Researcher: The target is an ArsR family transcriptional regulator from Actinomycetes, and the binder is an antibody Fv.

Target sequence: MADALSAAAEPTRRRLLQLLATGPRTVNELAEHFTVTRSAISQHLAVLADAGLVTARKDGRQRFYRVVPAGIAQLRAEINRFWSTELELLVHDATGTATQQPEEPPQ

Starting design: VH: QVQLQQPGADLVRPGVSVKLSCKASGYNVDITAINWVKQRPGQGLEWIGMIQFYNGQTRLSQKFKDKATLTVDKSSSTAYMQLSSPTSEDSAVYYCARPSVTTGPFEYWGQGTLVTVSA VL: DIVLTQSPASLTVSLGQRATISCRASKSVTDADKSFLEWYQQKPGQPPKLLIYRASNLESGIPARFSGSGSRTDFTLTINPVEADDVATYYCQQNYDAPKTFGGGTKLEIK

Folding the sequences together gives this model.
């Protein structure tokens, strides 16, 4: 199972997720927005699919990709998991804002 | 609303590079590439190339590889095309256009910049 | 590069008649049953305006007298009936592969 955070770190894969958030698309439809080849877009989509962020479905002869809502929720949970008291205090020091009640995960 | 703003005209001396601008507004410029299209007076449309705001990567038609350089400035949401060593064959209207994020074809076009290369 | 050949180069029709414009691609622009072929209308001094996308889908706000058909390499734009507002040059474009090439254009005039 690929890591959702790693899969979404690559900028092209983030744009693919943004495009797919507005509705399902084929590889050819997605490739219209990028300078890279259809093969490169297909490889990016495979990485996102392996991470559970997108899924493919056939409708007739067309293969459509769409965002998996549960995968996006898991990605958000992974981002939230690395928040720590130390990271929140660092943000507080950089902005001059007091951190109100830092949360740490149960140890 | 989506807008692509281009200056209306530019008079250019032969051999003096010119930089055309296309200011994008009304949408997230990172989500789809800006495309450039040439049209000589009374002639058809030619695709020059495309550029992505978020990473600056380009793809150019082979015909324009040594003629056009595409760049972006993300802070001003502006795409640029520089024409090197202009000749009379470079006298044309230059459009910027972007795909529809829902359907894919060039739904949004700038008004075009008329470049005239004086003799 | 995919070459698009439009015919005819110019076309003169009477008001109320049918106009038919052909676009032939040097290789298929169809993936399964989806064709990446668009039609644009251009009037003097204006940028191109999208009429038809994916060979046969009418763009929002375009009159139903415009229609598109075809697949793979052979495509047709039909205007029926032709109205005075349709005097323009029409271009096909493929979005299947870069470079995203255009046809040579067809100028429509009213008799």

Numbering runs sequentially along each chain, without an antibody scheme. What does the site look like?

Modeller: The target's helices supply Pro11, Thr12, Arg15, Leu19, Asn28, Glu29, Glu32, His33 and Arg38, among others. Its loops add Arg25, Thr26, Phe34, Thr35 and Arg61, and a strand carries Gln62 and Phe64. All structures and binding outcomes here are computed, not measured.

Researcher: Which way does light-chain D31K + K34H shift affinity?

Modeller: Downward; predicted affinity drops sharply. Light-chain Asp31 hydrogen-bonds to target Asn28 and Gln62, while light-chain Lys34 forms a salt bridge with target Glu29. The variant reverses one charge and largely removes the other, and it has no reliable pose. Either mutation could be responsible.

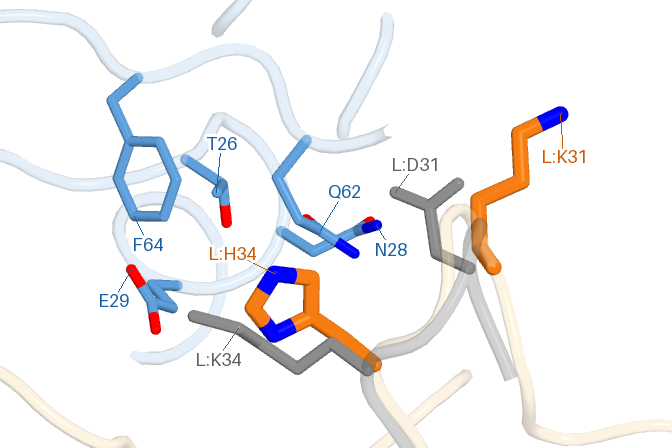
Light-chain D31K + K34H on the earlier pose near target Asn28, Glu29 and Gln62, with old side chains gray, new ones orange and target residues blue. Dashes in these pictures mark polar contacts in a single prediction; the discussion ignores those that don't recur across predictions.

Researcher: What happens to binding with heavy-chain V101I?

Modeller: Predicted binding increases, making this the best design so far. Like valine, the isoleucine in CDR-H3 rests against target Leu19 and makes a backbone hydrogen bond to target Arg25. Its extra carbon may fill that hydrophobic contact better, but the unchanged contacts leave the cause open.

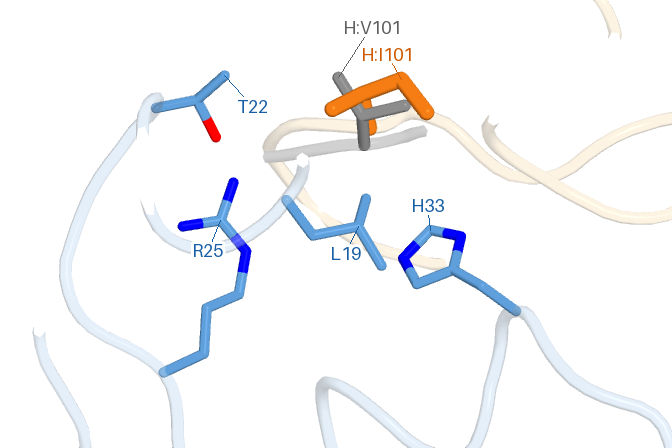
Heavy-chain V101I beside target Leu19, Thr22, Arg25 and His33.

Researcher: Should heavy-chain D30K + Y54W with light-chain F36Y be avoided?

Modeller: Yes, modelled binding drops. Heavy-chain Lys30 replaces a salt bridge to target Arg15 with a like charge. Heavy-chain Tyr54 in CDR-H2 touches target Pro11, Thr12, Arg15 and Phe34 and hydrogen-bonds to Thr12; tryptophan keeps only Arg15 and Phe34. Light-chain Tyr36 gains a hydrogen bond to target Thr26 but leaves Glu29 and Glu32. Their separate effects are unresolved.

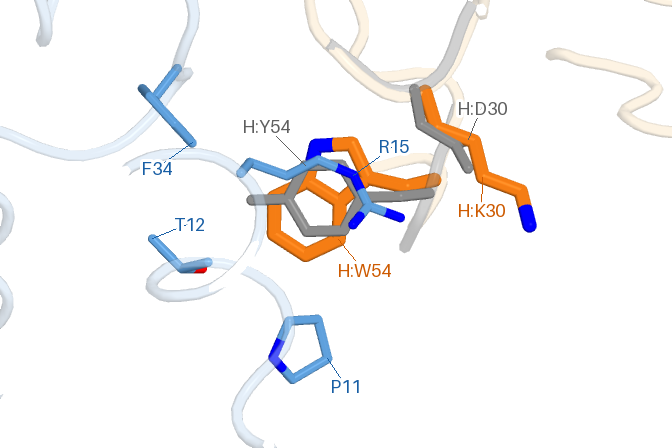
Heavy-chain D30K + Y54W with target Pro11, Thr12, Arg15 and Phe34.

Researcher: Could heavy-chain Y54R boost affinity?

Modeller: No, it likely reduces binding greatly. The model cannot place this variant with confidence. Arginine probably suits the spot poorly because it removes the aromatic ring and brings positive charge next to target Arg15.

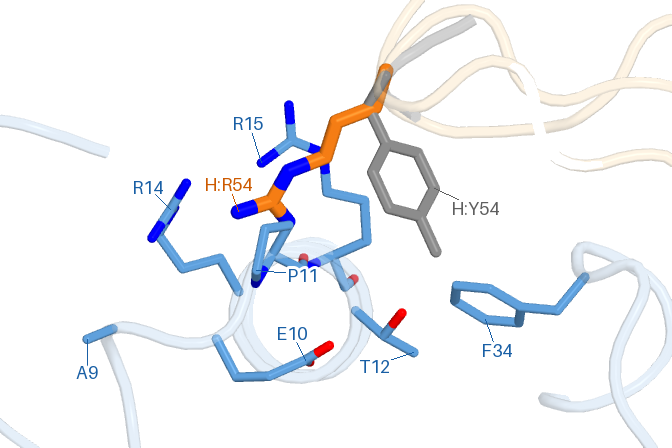
Heavy-chain Y54R on the earlier pose near target Pro11, Thr12, Arg14, Arg15 and Phe34.

Researcher: Is binding lower or higher after heavy-chain Y54W with light-chain A32G + K34I?

Modeller: Lower, by prediction. The tryptophan loses target Thr12 and Phe34. In CDR-L1, Gly32 only grazes target Arg61 and Gln62, where alanine sat snugly. Light-chain Ile34 gives up the salt bridge to target Glu29 and lies against Gln62 and Phe64.

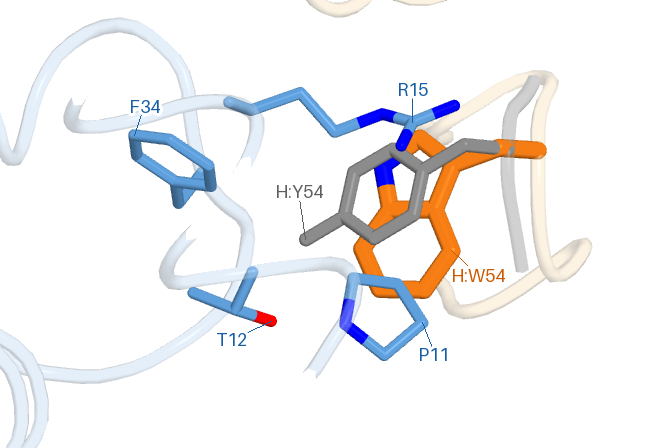
Heavy-chain Y54W with target Pro11, Thr12, Arg15 and Phe34.

Researcher: Gain, loss or no change from heavy-chain E107A with light-chain F36Y?

Modeller: A large predicted loss, with no dependable pose. Heavy-chain Glu107 has no lasting target contact, whereas light-chain Phe36 lies against target Asn28, Glu29 and Glu32. Removing a charge and adding a hydroxyl might disturb the loops, but the contacts don't establish that.

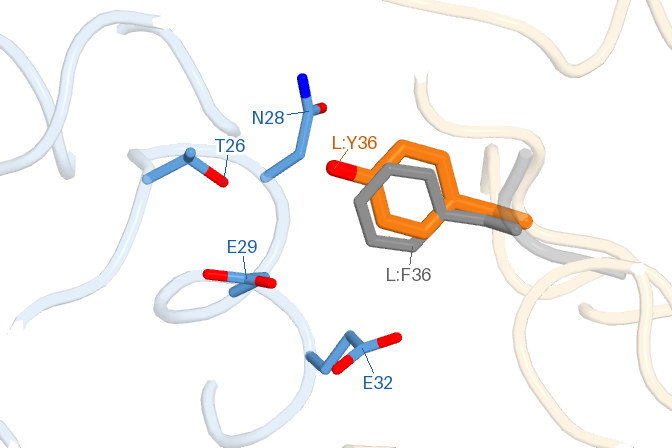
Light-chain F36Y on the earlier pose near target Thr26, Asn28, Glu29 and Glu32.

Researcher: In which direction does heavy-chain Y54W with light-chain A32G move affinity?

Modeller: Downward; affinity likely drops. Here tryptophan reaches all of tyrosine's target neighbours but still lacks the hydrogen bond to target Thr12. Light-chain Gly32 again loosens the contact with target Arg61 and Gln62. Either loss may matter.

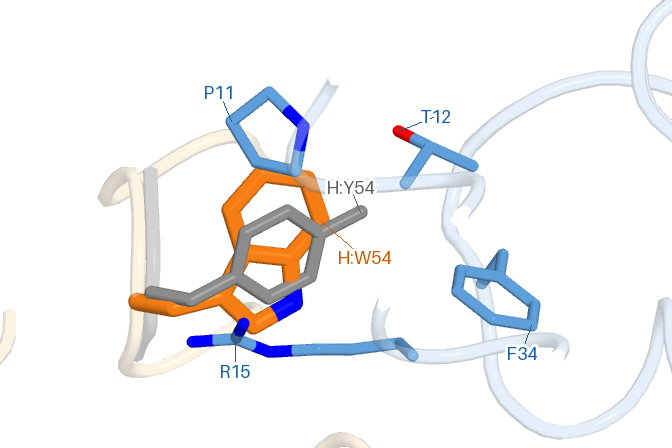
Heavy-chain Y54W beside target Pro11, Thr12, Arg15 and Phe34.

Researcher: What happens with heavy-chain P99L + I101V?

Modeller: Predicted binding increases, and this becomes the best design so far. Heavy-chain Pro99 touches only target His33, while leucine also reaches Glu32. The restored heavy-chain Val101 contacts target Leu19 and His33. This design differs from the start only by P99L, so the advance over the start belongs to leucine, plausibly through its longer reach.

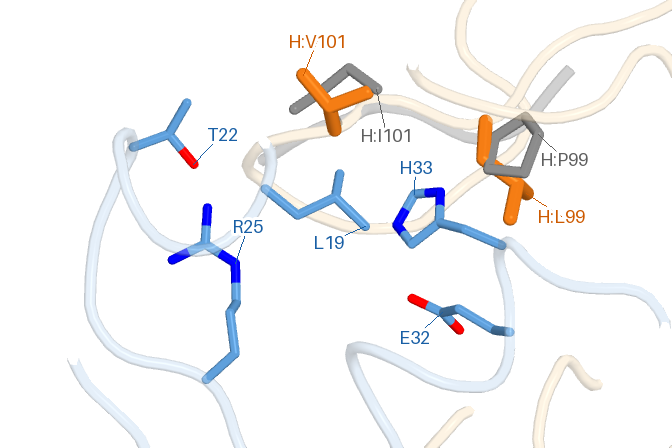
Heavy-chain P99L + I101V with target Leu19, Arg25, Glu32 and His33.

Researcher: Should heavy-chain Y54W on its own be avoided?

Modeller: Yes, computed binding falls. Tryptophan stays on target Arg15 and Phe34 but loses Pro11 and Thr12, including the hydrogen bond. With the mutation isolated, the likely reading is that a bigger ring cannot replace tyrosine's fit and hydroxyl.

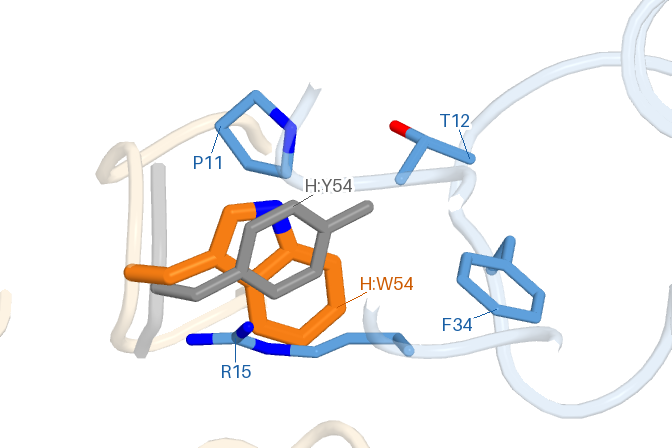
Heavy-chain Y54W near target Pro11, Thr12, Arg15 and Phe34.

Researcher: Could heavy-chain L99V with light-chain K100G strengthen binding?

Modeller: No, it likely weakens it severely, and no trustworthy pose emerges. Heavy-chain Leu99 lies against target Glu32, and light-chain Lys100 hydrogen-bonds to that residue's backbone. Shortening both may leave Glu32 unsupported, though neither mutation is isolated.

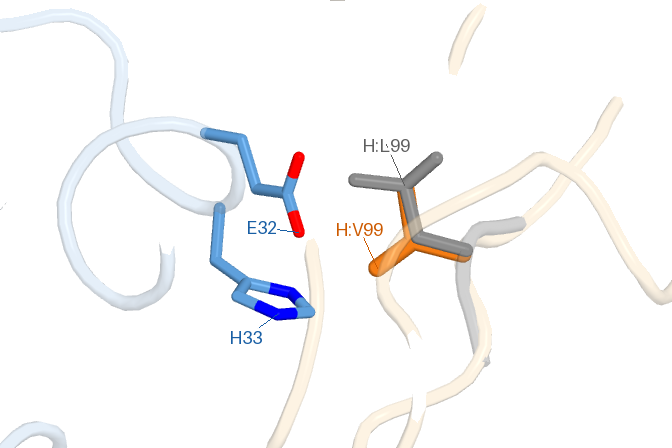
Heavy-chain L99V on the earlier pose beside target Glu32 and His33.

Researcher: Is binding lower or higher after heavy-chain E107A with light-chain K34I?

Modeller: Neither; the prediction is essentially the same, and the best design so far stays. Heavy-chain position 107 remains without steady target contact. Light-chain Ile34 keeps target Gln62 but loses the salt bridge to Glu29, which suggests that bridge is dispensable here.

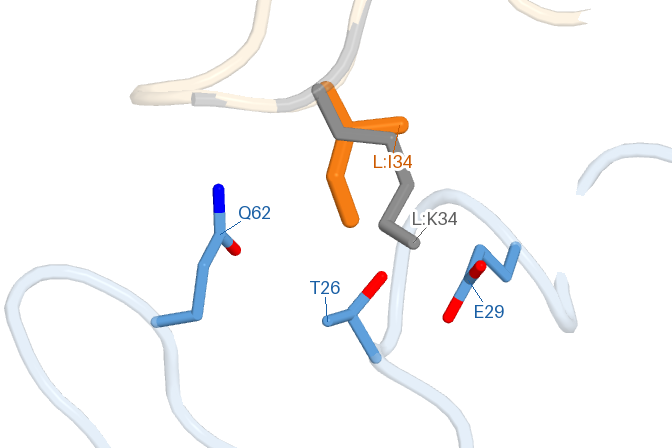
Light-chain K34I with target Thr26, Glu29 and Gln62.

Researcher: Gain, loss or no change from heavy-chain D30I with light-chain K34I?

Modeller: A large predicted loss, leaving the pose uncertain. Heavy-chain Asp30 in CDR-H1 sits against target Arg15, and isoleucine removes that complementary charge. Because K34I is tolerated alongside E107A, suspicion falls on D30I, though that is an inference.

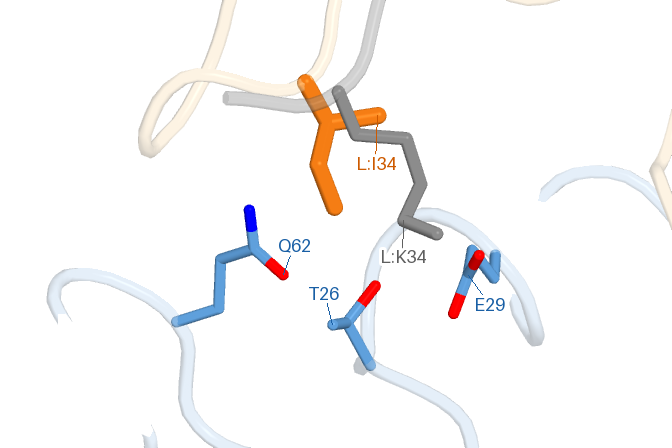
Light-chain K34I near target Thr26, Glu29 and Gln62.

Researcher: Which way does heavy-chain T103G shift affinity?

Modeller: Downward; affinity likely drops. The threonine has no steady target contact, and glycine just brushes target Glu29 and His33. However, heavy-chain Val101 loses its packing on target Leu19 and His33, and light-chain Arg54 switches from target Glu32 to Glu29. Threonine may help hold CDR-H3 in shape.

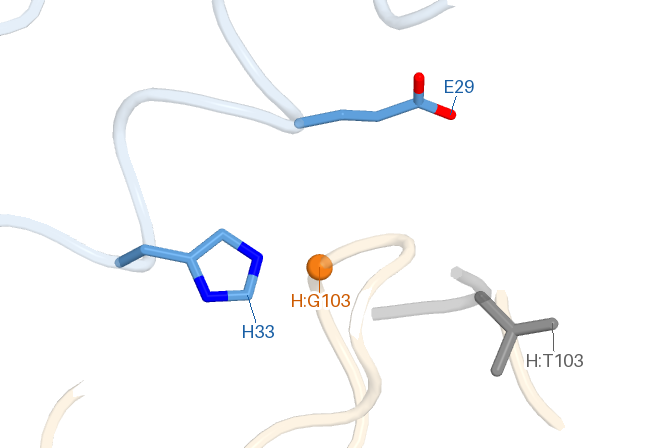
Heavy-chain T103G near target Glu29 and His33, with the old binder laid onto the new pose.

Researcher: What does heavy-chain T102D do to binding?

Modeller: Predicted binding decreases steeply. Threonine skims target Thr22 and Arg25, while aspartate skims only Arg25 and forms no salt bridge. Heavy-chain Val101 also loses target His33. These small changes don't explain so large a drop.

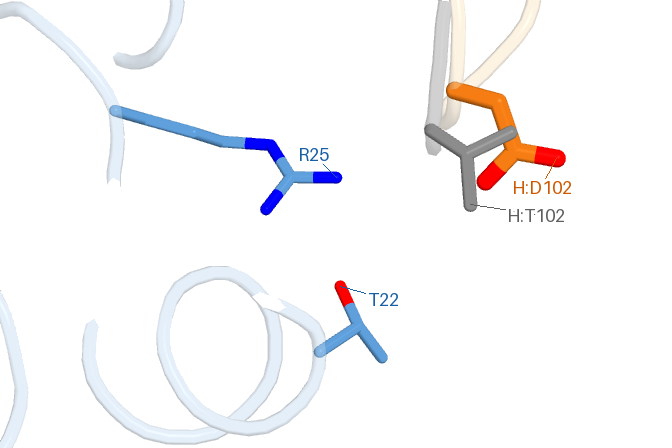
Heavy-chain T102D beside target Thr22 and Arg25.

Researcher: Should light-chain A32G + K34I + F36Y be avoided?

Modeller: No, it boosts predicted binding and becomes the best design so far. In the light chain, Ile34 trades the salt bridge to target Glu29 for packing on Phe64, keeping Gln62. Tyr36 leaves target Glu32 but adds a hydrogen bond to Thr26. Gly32 has little contact, yet neighbouring Asp33 now engages target Arg61 and its backbone. CDR-L1 seems to resettle as a unit. Each mutation also appears in losing variants, so the credit goes to the combination.

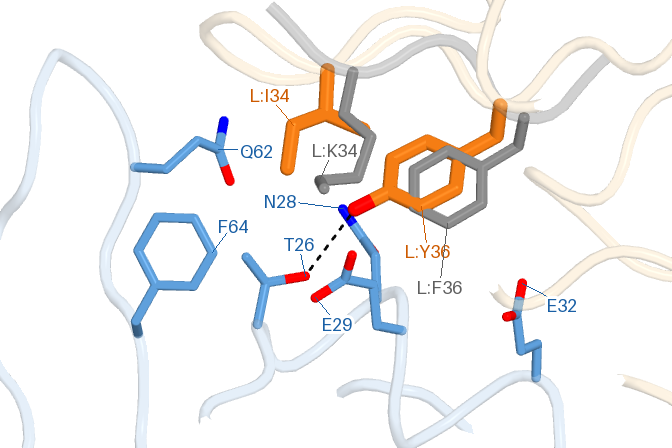
Light-chain K34I + F36Y with target Thr26, Asn28, Glu29, Gln62 and Phe64.

Researcher: Could heavy-chain Y54W + V101I with light-chain R54H boost affinity?

Modeller: No, it likely cuts binding heavily. The tryptophan loses target Phe34 and the Thr12 hydrogen bond, while heavy-chain Ile101 keeps valine's contacts. Light-chain Arg54 in CDR-L2 now forms a salt bridge with target Glu29, which the shorter, mostly neutral histidine hardly reaches. Both polar losses probably contribute.

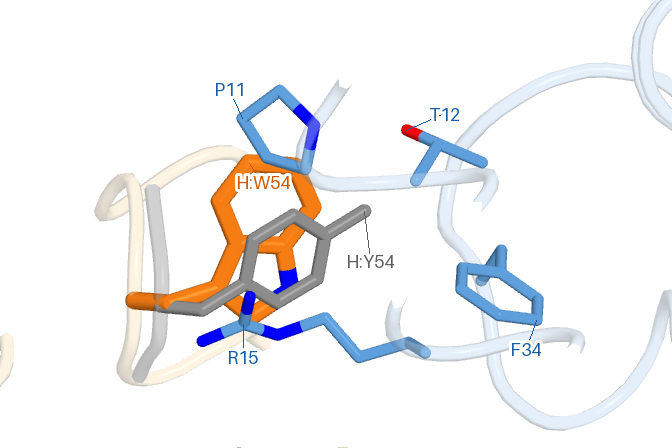
Heavy-chain Y54W among target Pro11, Thr12, Arg15 and Phe34.

Researcher: Is binding lower or higher after heavy-chain Y54W + L99P?

Modeller: Much lower, in the model. Tryptophan keeps only target Pro11 and Arg15, and proline retreats from target Glu32. Light-chain Lys100 also loses its hydrogen bond to the backbone of that glutamate. This fits the earlier preferences for tyrosine and leucine.

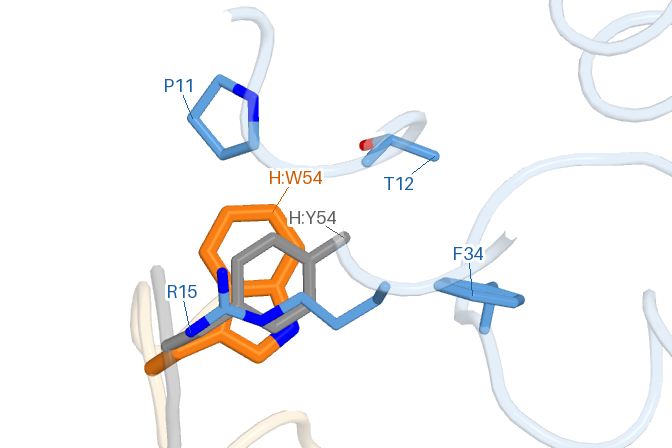
Heavy-chain Y54W with target Pro11, Thr12, Arg15 and Phe34.

Researcher: Gain, loss or no change from heavy-chain V101I + T103G?

Modeller: A predicted loss. Heavy-chain Ile101 stays on target Leu19 but lacks the backbone hydrogen bond to target Arg25, and Gly103 makes no steady contact. Light-chain Tyr36 and Lys100 lose target Glu29 and Glu32, respectively. A looser CDR-H3 would be consistent with T103G's effect alone.

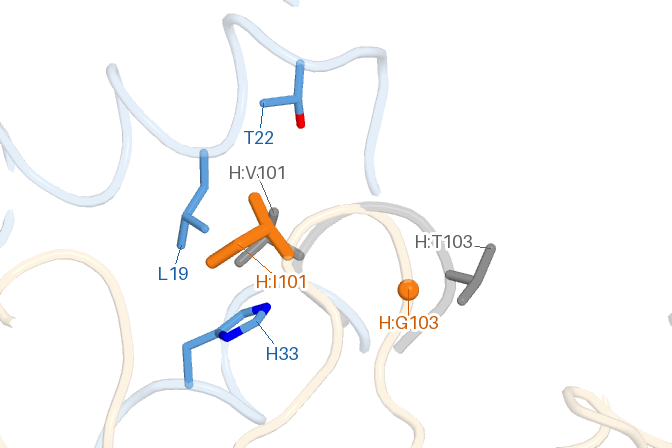
Heavy-chain V101I + T103G near target Leu19, Thr22 and His33.

Researcher: Which design is best overall?

Modeller: The one carrying heavy-chain P99L and light-chain A32G + K34I + F36Y. It is predicted to bind far better than the start, with a confidently modelled interface.

Final design: VH: QVQLQQPGADLVRPGVSVKLSCKASGYNVDITAINWVKQRPGQGLEWIGMIQFYNGQTRLSQKFKDKATLTVDKSSSTAYMQLSSPTSEDSAVYYCARLSVTTGPFEYWGQGTLVTVSA VL: DIVLTQSPASLTVSLGQRATISCRASKSVTDGDISYLEWYQQKPGQPPKLLIYRASNLESGIPARFSGSGSRTDFTLTINPVEADDVATYYCQQNYDAPKTFGGGTKLEIK

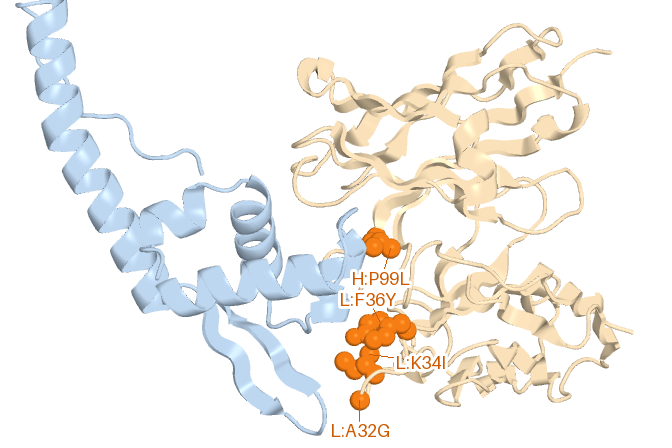
The whole final complex, with the target pale blue, the binder pale orange and side chains that differ from the start as orange spheres.

Researcher: What does this target want from a binder?

Modeller: In the heavy chain, the predictions favor an acidic Asp30 facing target Arg15, and Tyr54 offering a ring to target Pro11 and Phe34 and a hydroxyl to Thr12. They favor Leu99 across target Glu32 and His33, and a branched hydrophobic residue at 101 against target Leu19. Heavy-chain Ile31, Thr32, Met50 and Gln52 stay throughout, covering target Leu19, His33, Phe34 and Thr35.

In the light chain, they favor Gly32, Ile34 and Tyr36 together, with nonpolar packing on target Phe64 and a hydrogen bond to Thr26. Charged light-chain residues complete the modelled interface, although none is tested alone: Asp31 meets target Asn28, Asp33 meets Arg61, Arg54 meets Glu29, Asp97 meets Arg38, and Lys100 meets the Glu32 backbone.

The predictions argue against new positive charge near target Arg15 and against tryptophan at heavy-chain 54. They also disfavor heavy-chain T102D and T103G, even though those threonines scarcely meet the target.